The target is the bacterial small ribosomal subunit protein bS16: MAVKIRLARVGRRKAPYYRIVVADSRRARDGRFIEILGRYQPLQEEDNQLSVCEERALRWLGEGAIPSDTVRSIFRKLGIMRKFHEQRQSKKTAVTSPLAAVDGQGGA

The starting antibody Fv, with its heavy chain (HC) and light chain (LC) each numbered sequentially, is: VH: QVQLVQSGAEVKKPGSSVKVSCKASGDIFSNLYVSWVRQAPGQGLEWMGGILINSGTTNYAPKFQDTVTITADKSTNTVYMEMRSLRSEDTAVYYCASNYLGEFPDITLDPWGQGTLVTVSS VL: QSALTQPASVSGSPGQSITISCTGTSSDMGGNTVVSWYQQHPGKAPKLMIFDYIMRPSGVSNRFSGSKSGNTASLTISGLQVEDEADYYCSSSDIGVPTAVFGGGTKLTVL

Folding the sequences together gives this model.
């Protein structure tokens, strides 16, 4: 799956403004995106600079969407990457429970 | 920054046509899109249509697509809105307003022209 | 008729917070749309206050904020001031198709 999470520039020349979008890199020429996860204005006041829907960001990360380097940095600043890793570790711990994993593999 | 300056007020008779101009100046780039928005007295805003100056590509609201023609002169950065078969209900202030189109184009109007009053009466 | 529904009027006292709603269908407010808010004082051209549901352009007071829940966008004005008395319009635009529609407008009265 070639689904990416990246910045898409909105057409404002002097005040850079971006949408954080989920897009299929194989269909980028169609001018289409799957979903908008957030917005980023690097030159705005700090309280209006950044907005991200955490729930949907975590869902797409869990489905294997790959954030660009800049989006990964944004997600790390907001704690989203940490929550994503914690969710993956929680799932790994539940699946790899010694008693359940050994018994479940043999009984299937 | 972009500035938008519109032509002066017009008084027209029913059945005639009007052509309003909107000159863009300042920091003008190839992705500048100019919209026309009208406002009848005491009424709300209606988006009529718009044009990408560089290509001449137009979009119209369905209500206006049979009576309105939007054109651009790229050499002067001037956009025109012509409305045909005028009725008294077409009395309104007509604004041009612009935005730059991004990677996924949408309409977010900033700045606005000063408005042009068109009065249609017999 | 407007495709976007706004209350005809709202009112508040100086210092209070008020919220103006803008409700559309799922096609008007879906994942592929954006909403902008415009302020218009009598005899003046509209001024962009909020774009892309929540974003504040440079030079607009942080007393103005936008939000979205389901098919409803909202403009909130905190610390209401007399000069905030104006008409307010929402506008919806499909991303990828440069067209727009306006709501019917809301008259804000500051008492």
């Amino acid at each position: 799956m070639a689904v990416k999470i990246r910045l898409a520039r909105v057409g404002r020349r002097k005040a850079p403004y971006y949408r954080i979008v989920v897009a299929d890199s194989r269909r980028a020429r169609d001018g289409r995106f799957i979903e908008i996860l957030g917005r980023y204005q690097p030159l705005q006041e700090e309280d209006n600079q950044l907005s991200v829907c955490e729930e949907r960001a975590l869902r797409w990360l869990g489905e294997g969407a790959i954030p660009s380097d800049t989006v990964r940095s944004i997600f790390r600043k907001l704690g989203i990457m940490r929550k994503f890793h914690e969710q993956r570790q929680s799932k790994k711990t539940a699946v790899t429970s010694p008693l359940a994993a050994v018994d479940g593999q043999g009984g299937a | 920054q972009v500035q938008l300056v519109q032509s002066g007020a017009e008084v027209k008779k029913p059945g005639s046509s009007v052509k309003v101009s909107c000159k863009a100046s300042g920091d003008i780039f190839s992705n500048l899109y100019v919209s026309w928005v009208r406002q009848a007295p005491g009424q709300g805003l209606e988006w009529m249509g718009g044009i990408l100056i560089n290509s001449g590509t137009t979009n119209y609201a369905p209500k206006f697509q049979d009576t309105v023609t939007i054109t651009a002169d790229k050499s002067t950065n001037t956009v025109y809105m012509e409305m045909r078969s005028l009725r008294s209900e077409d009395t309104a202030v007509y604004y041009c307003a612009s935005n730059y189109l991004g990677e996924f184009p949408d309409i977010t109007l900033d700045p606005w022209g000063q408005g042009t009053l068109v009065t249609v009466s017999s | 008729q407007s495709a976007l529904t706004q209350p005809a009027s709202v009112s508040g006292s100086p210092g209070q917070s008020i919220t103006i709603s803008c409700t559309g269908t799922s096609s008007d407010m879906g994942g592929n749309t954006v909403v902008s808010w415009y302020q218009q004082h009598p005899g003046k051209a509209p001024k962009l206050m909020i774009f892309d549901y929540i974003m504040r352009p440079s030079g607009v007071s942080n007393r103005f904020s936008g939000s979205k829940s389901g098919n409803t966008a909202s403009l909130t004005i905190s610390g209401l001031q007399v000069e905030d008395e104006a008409d307010y319009y929402c506008s919806s635009s499909d991303i990828g198709v440069p067209t727009a529609v306006f709501g019917g407008g809301t008259k804000l009265t500051v008492l």

Every structure and outcome here comes from a model's prediction of the interface, and none from an experiment.

## Step 1: LC Arg56Tyr, Ser58Ile and Ile95Lys

LC Arg56 and Ser58, in CDR-L2, graze target Asn48 and Gln44 respectively, while LC Ile95, in CDR-L3, packs against target Phe33. With all three mutated, the variant scores below the parent sequence, here the starting design. It has no reliable pose, but losing a hydrophobic partner for Phe33 is one plausible cause.

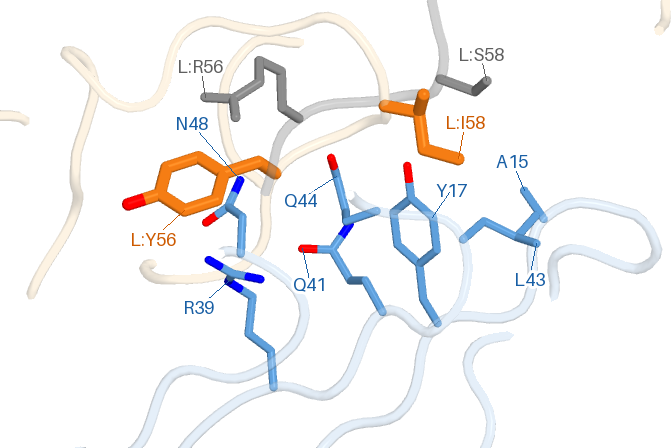
LC Arg56Tyr and Ser58Ile near target Gln44 and Asn48, with old side chains gray, new ones orange and target residues blue. The close-ups each come from a single predicted structure, whose polar contacts are dashed; the description keeps to bonds found in a majority of the models.

## Step 2: LC Arg56Ile and Ile95Thr

These mutations again replace the residues by target Asn48 and Phe33. The result is a poorer predicted binder, and its placement is uncertain. Threonine offers Phe33 less nonpolar surface than isoleucine, although both steps also remove LC Arg56, so either position could be responsible.

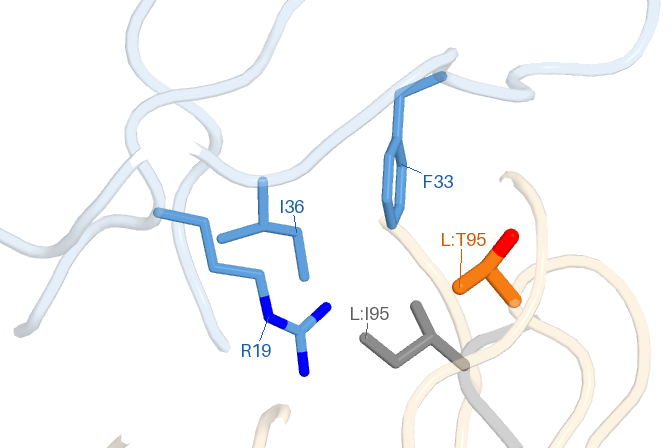
LC Ile95Thr with target Arg19, Phe33 and Ile36.

## Step 3: HC Asp106Tyr

HC Asp106, in CDR-H3, forms a salt bridge with target Arg19. Tyrosine here is expected to reduce affinity. The model cannot dock the variant with confidence, and the likely cost is an uncompensated loss of negative charge beside the arginine.

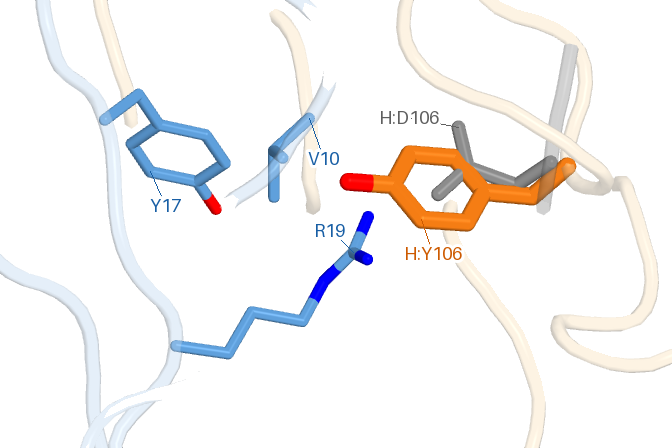
HC Asp106Tyr laid onto the parent pose, with target Val10, Tyr17 and Arg19.

## Step 4: HC Asp106Gln and LC Val34Asp

HC Asp106 again gives up its bridge to target Arg19, and LC Val34, which brushes target Arg19 and Arg39 from CDR-L1, becomes acidic. The pair scores about level with the parent sequence and is not kept. The new aspartate may make up for the lost one, but there is no dependable pose to confirm this.

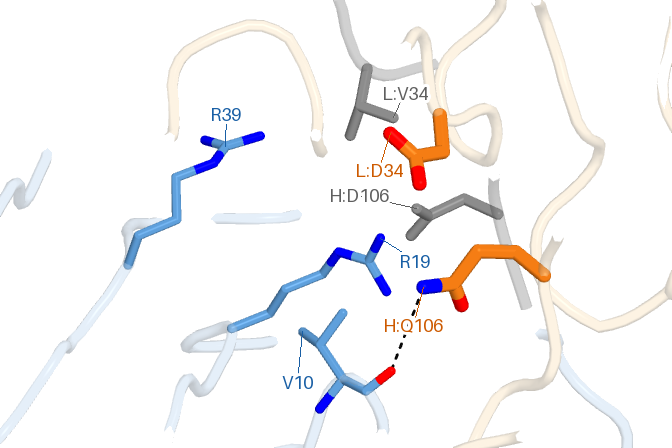
HC Asp106Gln and LC Val34Asp with target Val10, Arg19 and Arg39.

## Step 5: LC Met29Phe and Gly96Asn

Neither LC Met29 in CDR-L1 nor LC Gly96 in CDR-L3 has a lasting target contact. This variant comes out ahead in the prediction and becomes the parent sequence.

LC Asn96 packs against target Arg32 and hydrogen-bonds to the backbone of Phe33, while LC Phe29 still makes no regular contact. The pose shifts: HC Phe104 gains target Val10 but loses Gly31, and LC Ile95 reaches Ile36. HC Asp27 loses its bridge to target Lys14, and LC Phe51 leaves Arg12. The new hydrogen bond is an attractive explanation, though neither mutation is tested alone.

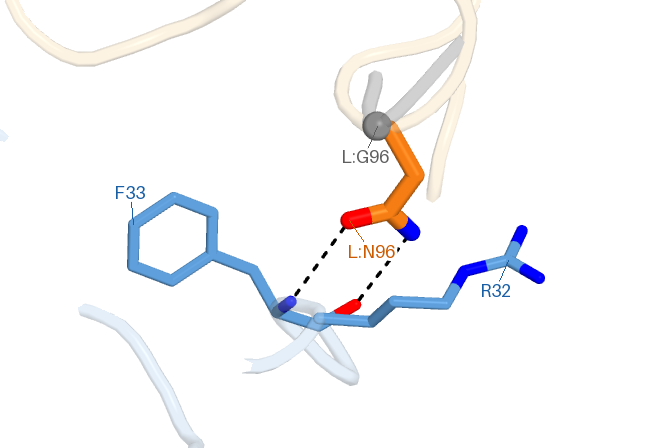
LC Gly96Asn, old and new binders superposed, with target Arg32 and Phe33.

## Step 6: LC Gly31Ile and Asp52Ala

LC Gly31 lightly touches target Glu35, Ile36 and Arg56. LC Asp52, in CDR-L2, hydrogen-bonds to target Tyr17 and forms salt bridges with Arg19 and Arg39. Mutating both gives a far poorer predicted binder with no settled pose. Alanine cannot sustain that polar network, and isoleucine may crowd a spot where glycine fits.

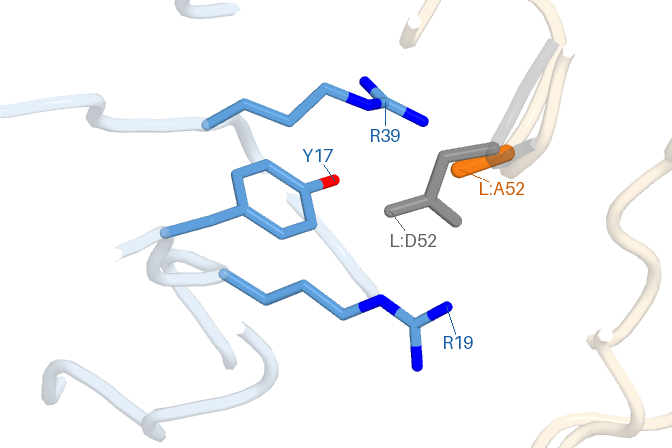
LC Asp52Ala laid onto the parent pose, with target Tyr17, Arg19 and Arg39.

## Step 7: LC Asn32Glu and Phe51Tyr

LC Asn32 lies at the fringe of target Ile34 and Glu35, and the framework residue LC Phe51 rests against target Tyr17. The double mutant scores far below the parent sequence. Its pose is unresolved, but the glutamate could be repelled by Glu35, or the added hydroxyl could disturb the aromatic packing.

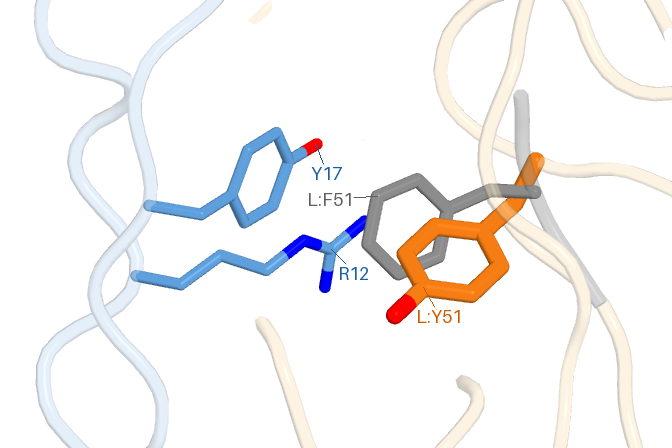
LC Phe51Tyr with target Arg12 and Tyr17.

## Step 8: HC Ile53Pro

HC Ile53, in CDR-H2, makes no consistent contact with the target. Proline is expected to enhance affinity greatly, and it is carried forward.

The proline makes no consistent contact either, yet HC Tyr100 now packs against target Arg13 and LC Phe51 regains Arg12. Proline restricts the backbone and may help position neighboring loops, but the contacts alone do not explain so large a gain.

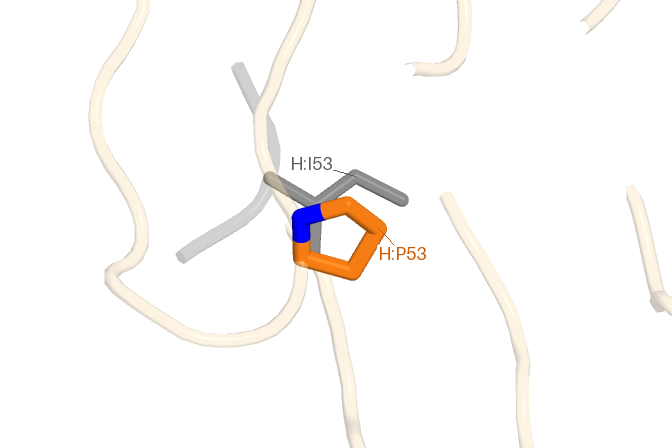
HC Ile53Pro, with no target residue close enough to draw.

## Step 9: HC Phe29Ser, HC Pro105Lys and LC Tyr53Asp

In the current pose, HC Phe29 and Pro105 have no stable target contacts, and LC Tyr53 only skims target Arg39. The combination scores above the parent sequence and replaces it.

LC Asp53 forms a salt bridge with target Arg39, which LC Asp52 also engages. Neither new HC residue holds a contact. HC Glu103 trades target Ala8 for Phe33, and HC Tyr100 loses Gly11 and Arg12. Extra negative charge at Arg39 probably helps, although its share cannot be separated from the other mutations.

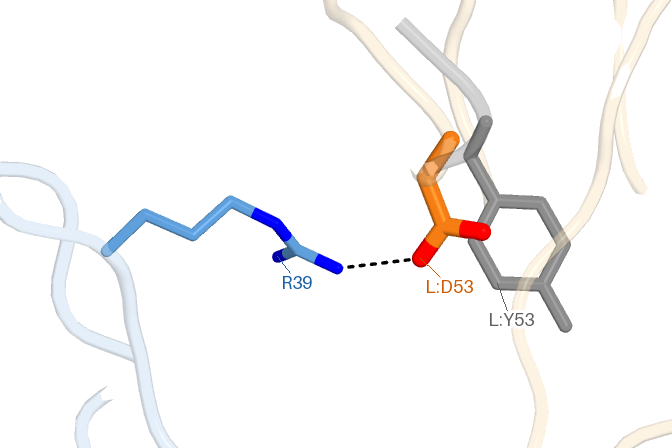
LC Tyr53Asp with target Arg39.

## Step 10: HC Phe104Ser, HC Asp106Asn and LC Val34Tyr

HC Phe104, in CDR-H3, packs against target Ala8, Arg9, Val10, Arg19, Val21 and Phe33. HC Asp106 pairs with Arg19, and LC Val34 sits loosely by Arg19, Ile36 and Arg39. The triple mutant comes out far behind in the prediction.

HC Ser104 and Asn106 both hydrogen-bond to target Arg19, and LC Tyr34 packs against Arg19 and Ile36, but LC Asp52 loses its bridge to Arg39. These new contacts seem a poor exchange for broad aromatic packing and paired charges.

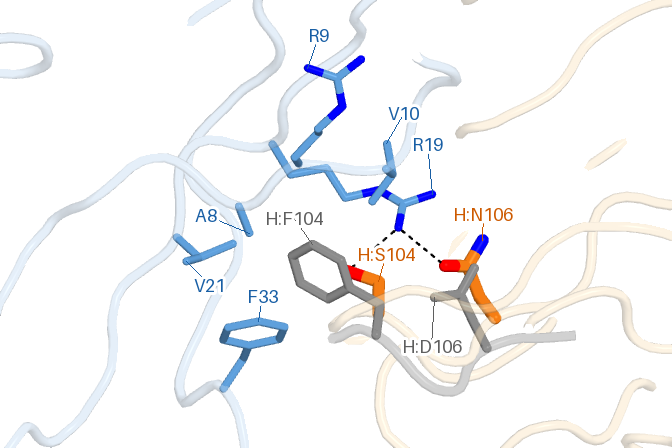
HC Phe104Ser and Asp106Asn with target Ala8, Arg9, Val10, Arg19, Val21 and Phe33.

## Step 11: HC Lys105Glu and LC Thr33Ile

HC Lys105 has no persistent target partner, and LC Thr33 just reaches target Ile36. Predicted affinity is essentially unchanged, so the parent sequence stays. Neither new side chain engages the target steadily, which suggests that both positions are peripheral.

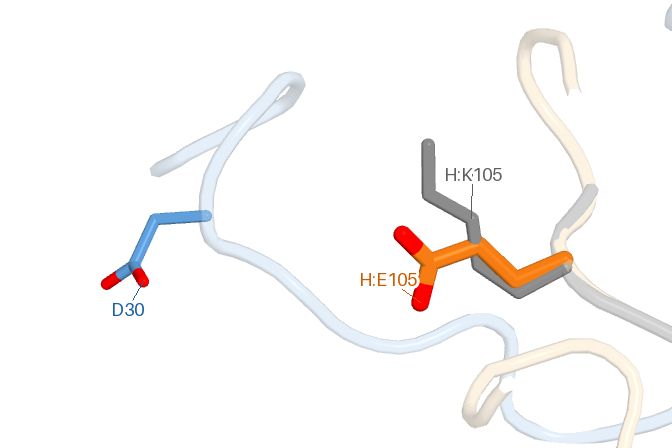
HC Lys105Glu with target Asp30.

## Step 12: HC Lys105Glu

The same non-contacting lysine is now mutated alone. The variant scores about the same as the parent sequence and is set aside. Glutamate finds no partner either, so charge probably matters little here, even between the closely engaged HC Phe104 and Asp106.

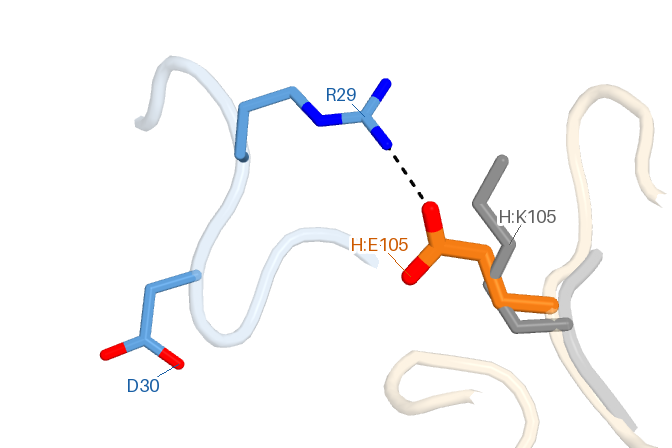
HC Lys105Glu with target Arg29 and Asp30.

## Step 13: HC Asp106Ser, LC Val34Leu and LC Asn96Lys

HC Asp106 bridges to target Arg19, LC Val34 makes only glancing contacts, and LC Asn96 packs against target Phe33 and bonds to its backbone. Together the mutations are expected to reduce affinity sharply.

HC Ser106 hydrogen-bonds to target Arg19 and LC Leu34 packs against Phe33 and Ile36, but LC Lys96 loses hold of the target. The pose shifts, breaking the backbone hydrogen bond between LC Gly31 and target Ile36. The added packing apparently cannot repay the lost polar anchors.

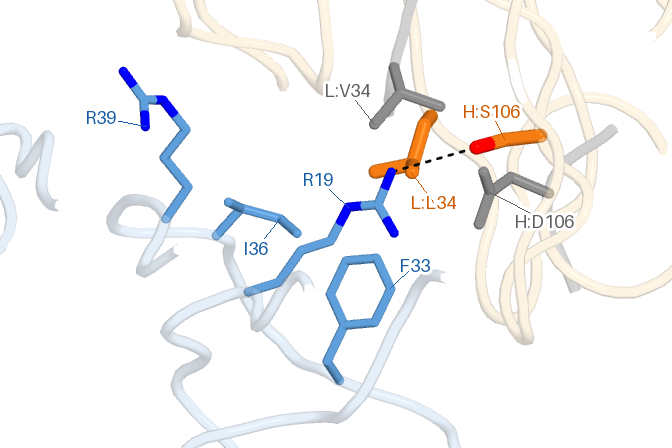
LC Val34Leu and HC Asp106Ser with target Arg19, Phe33, Ile36 and Arg39.

## Step 14: HC Asp106Tyr and LC Val34Tyr

Tyrosines replace both the aspartate paired with target Arg19 and the valine at the edge of Arg19, Ile36 and Arg39. This is a much poorer predicted binder, with no trustworthy pose. As in step 3, the lost charge is a likely cause, and two bulky rings may also crowd Arg19.

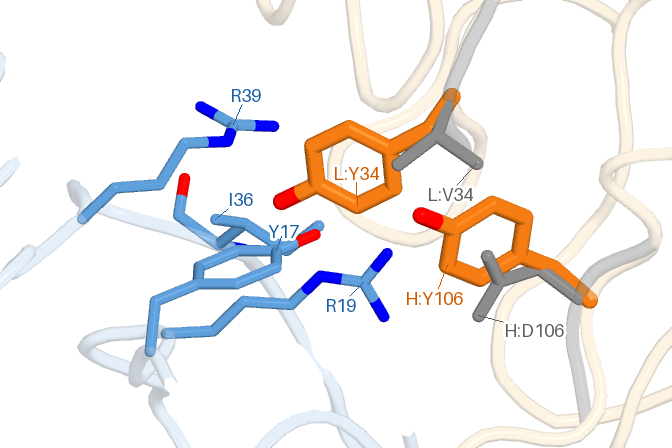
LC Val34Tyr and HC Asp106Tyr laid onto the parent pose, with target Tyr17, Arg19, Ile36 and Arg39.

## The final design and the target's preferences

The best design is the one from step 9, carrying HC Phe29Ser, Ile53Pro and Pro105Lys with LC Met29Phe, Tyr53Asp and Gly96Asn. It scores far above the start, and its predicted interface is moderately confident. Its sequence is: VH: QVQLVQSGAEVKKPGSSVKVSCKASGDISSNLYVSWVRQAPGQGLEWMGGILPNSGTTNYAPKFQDTVTITADKSTNTVYMEMRSLRSEDTAVYYCASNYLGEFKDITLDPWGQGTLVTVSS VL: QSALTQPASVSGSPGQSITISCTGTSSDFGGNTVVSWYQQHPGKAPKLMIFDDIMRPSGVSNRFSGSKSGNTASLTISGLQVEDEADYYCSSSDINVPTAVFGGGTKLTVL

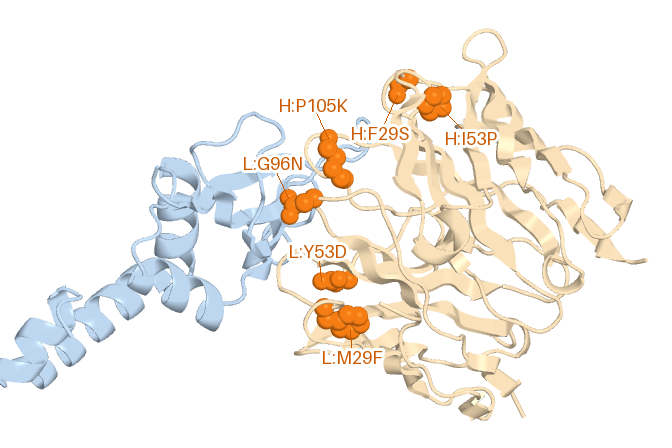
The final complex, with the target pale blue, the binder pale orange and side chains that differ from the start as orange spheres.

The predictions favor acidic side chains placed directly against the target's arginines: HC Glu103 at Arg6, HC Asp106 at Arg19, LC Asp52 at Arg19 and Arg39, and LC Asp53 at Arg39. They also favor aromatic or hydrophobic packing, with HC Phe104 over target Ala8, Val10, Val21 and Phe33, LC Ile95 on Phe33 and Ile36, and LC Phe51 and Met55 on Tyr17. LC Gly31 and Asn96 add hydrogen bonds to the target backbone. Much of this rests on contacts and combined mutations, whereas the benefit of proline at HC 53 is isolated and appears indirect.

HC 105 tolerates either charge. The predictions argue against shrinking HC Phe104, making LC 95 polar, putting lysine at LC 96, or removing an acid beside target Arg19 or Arg39 without supplying another nearby.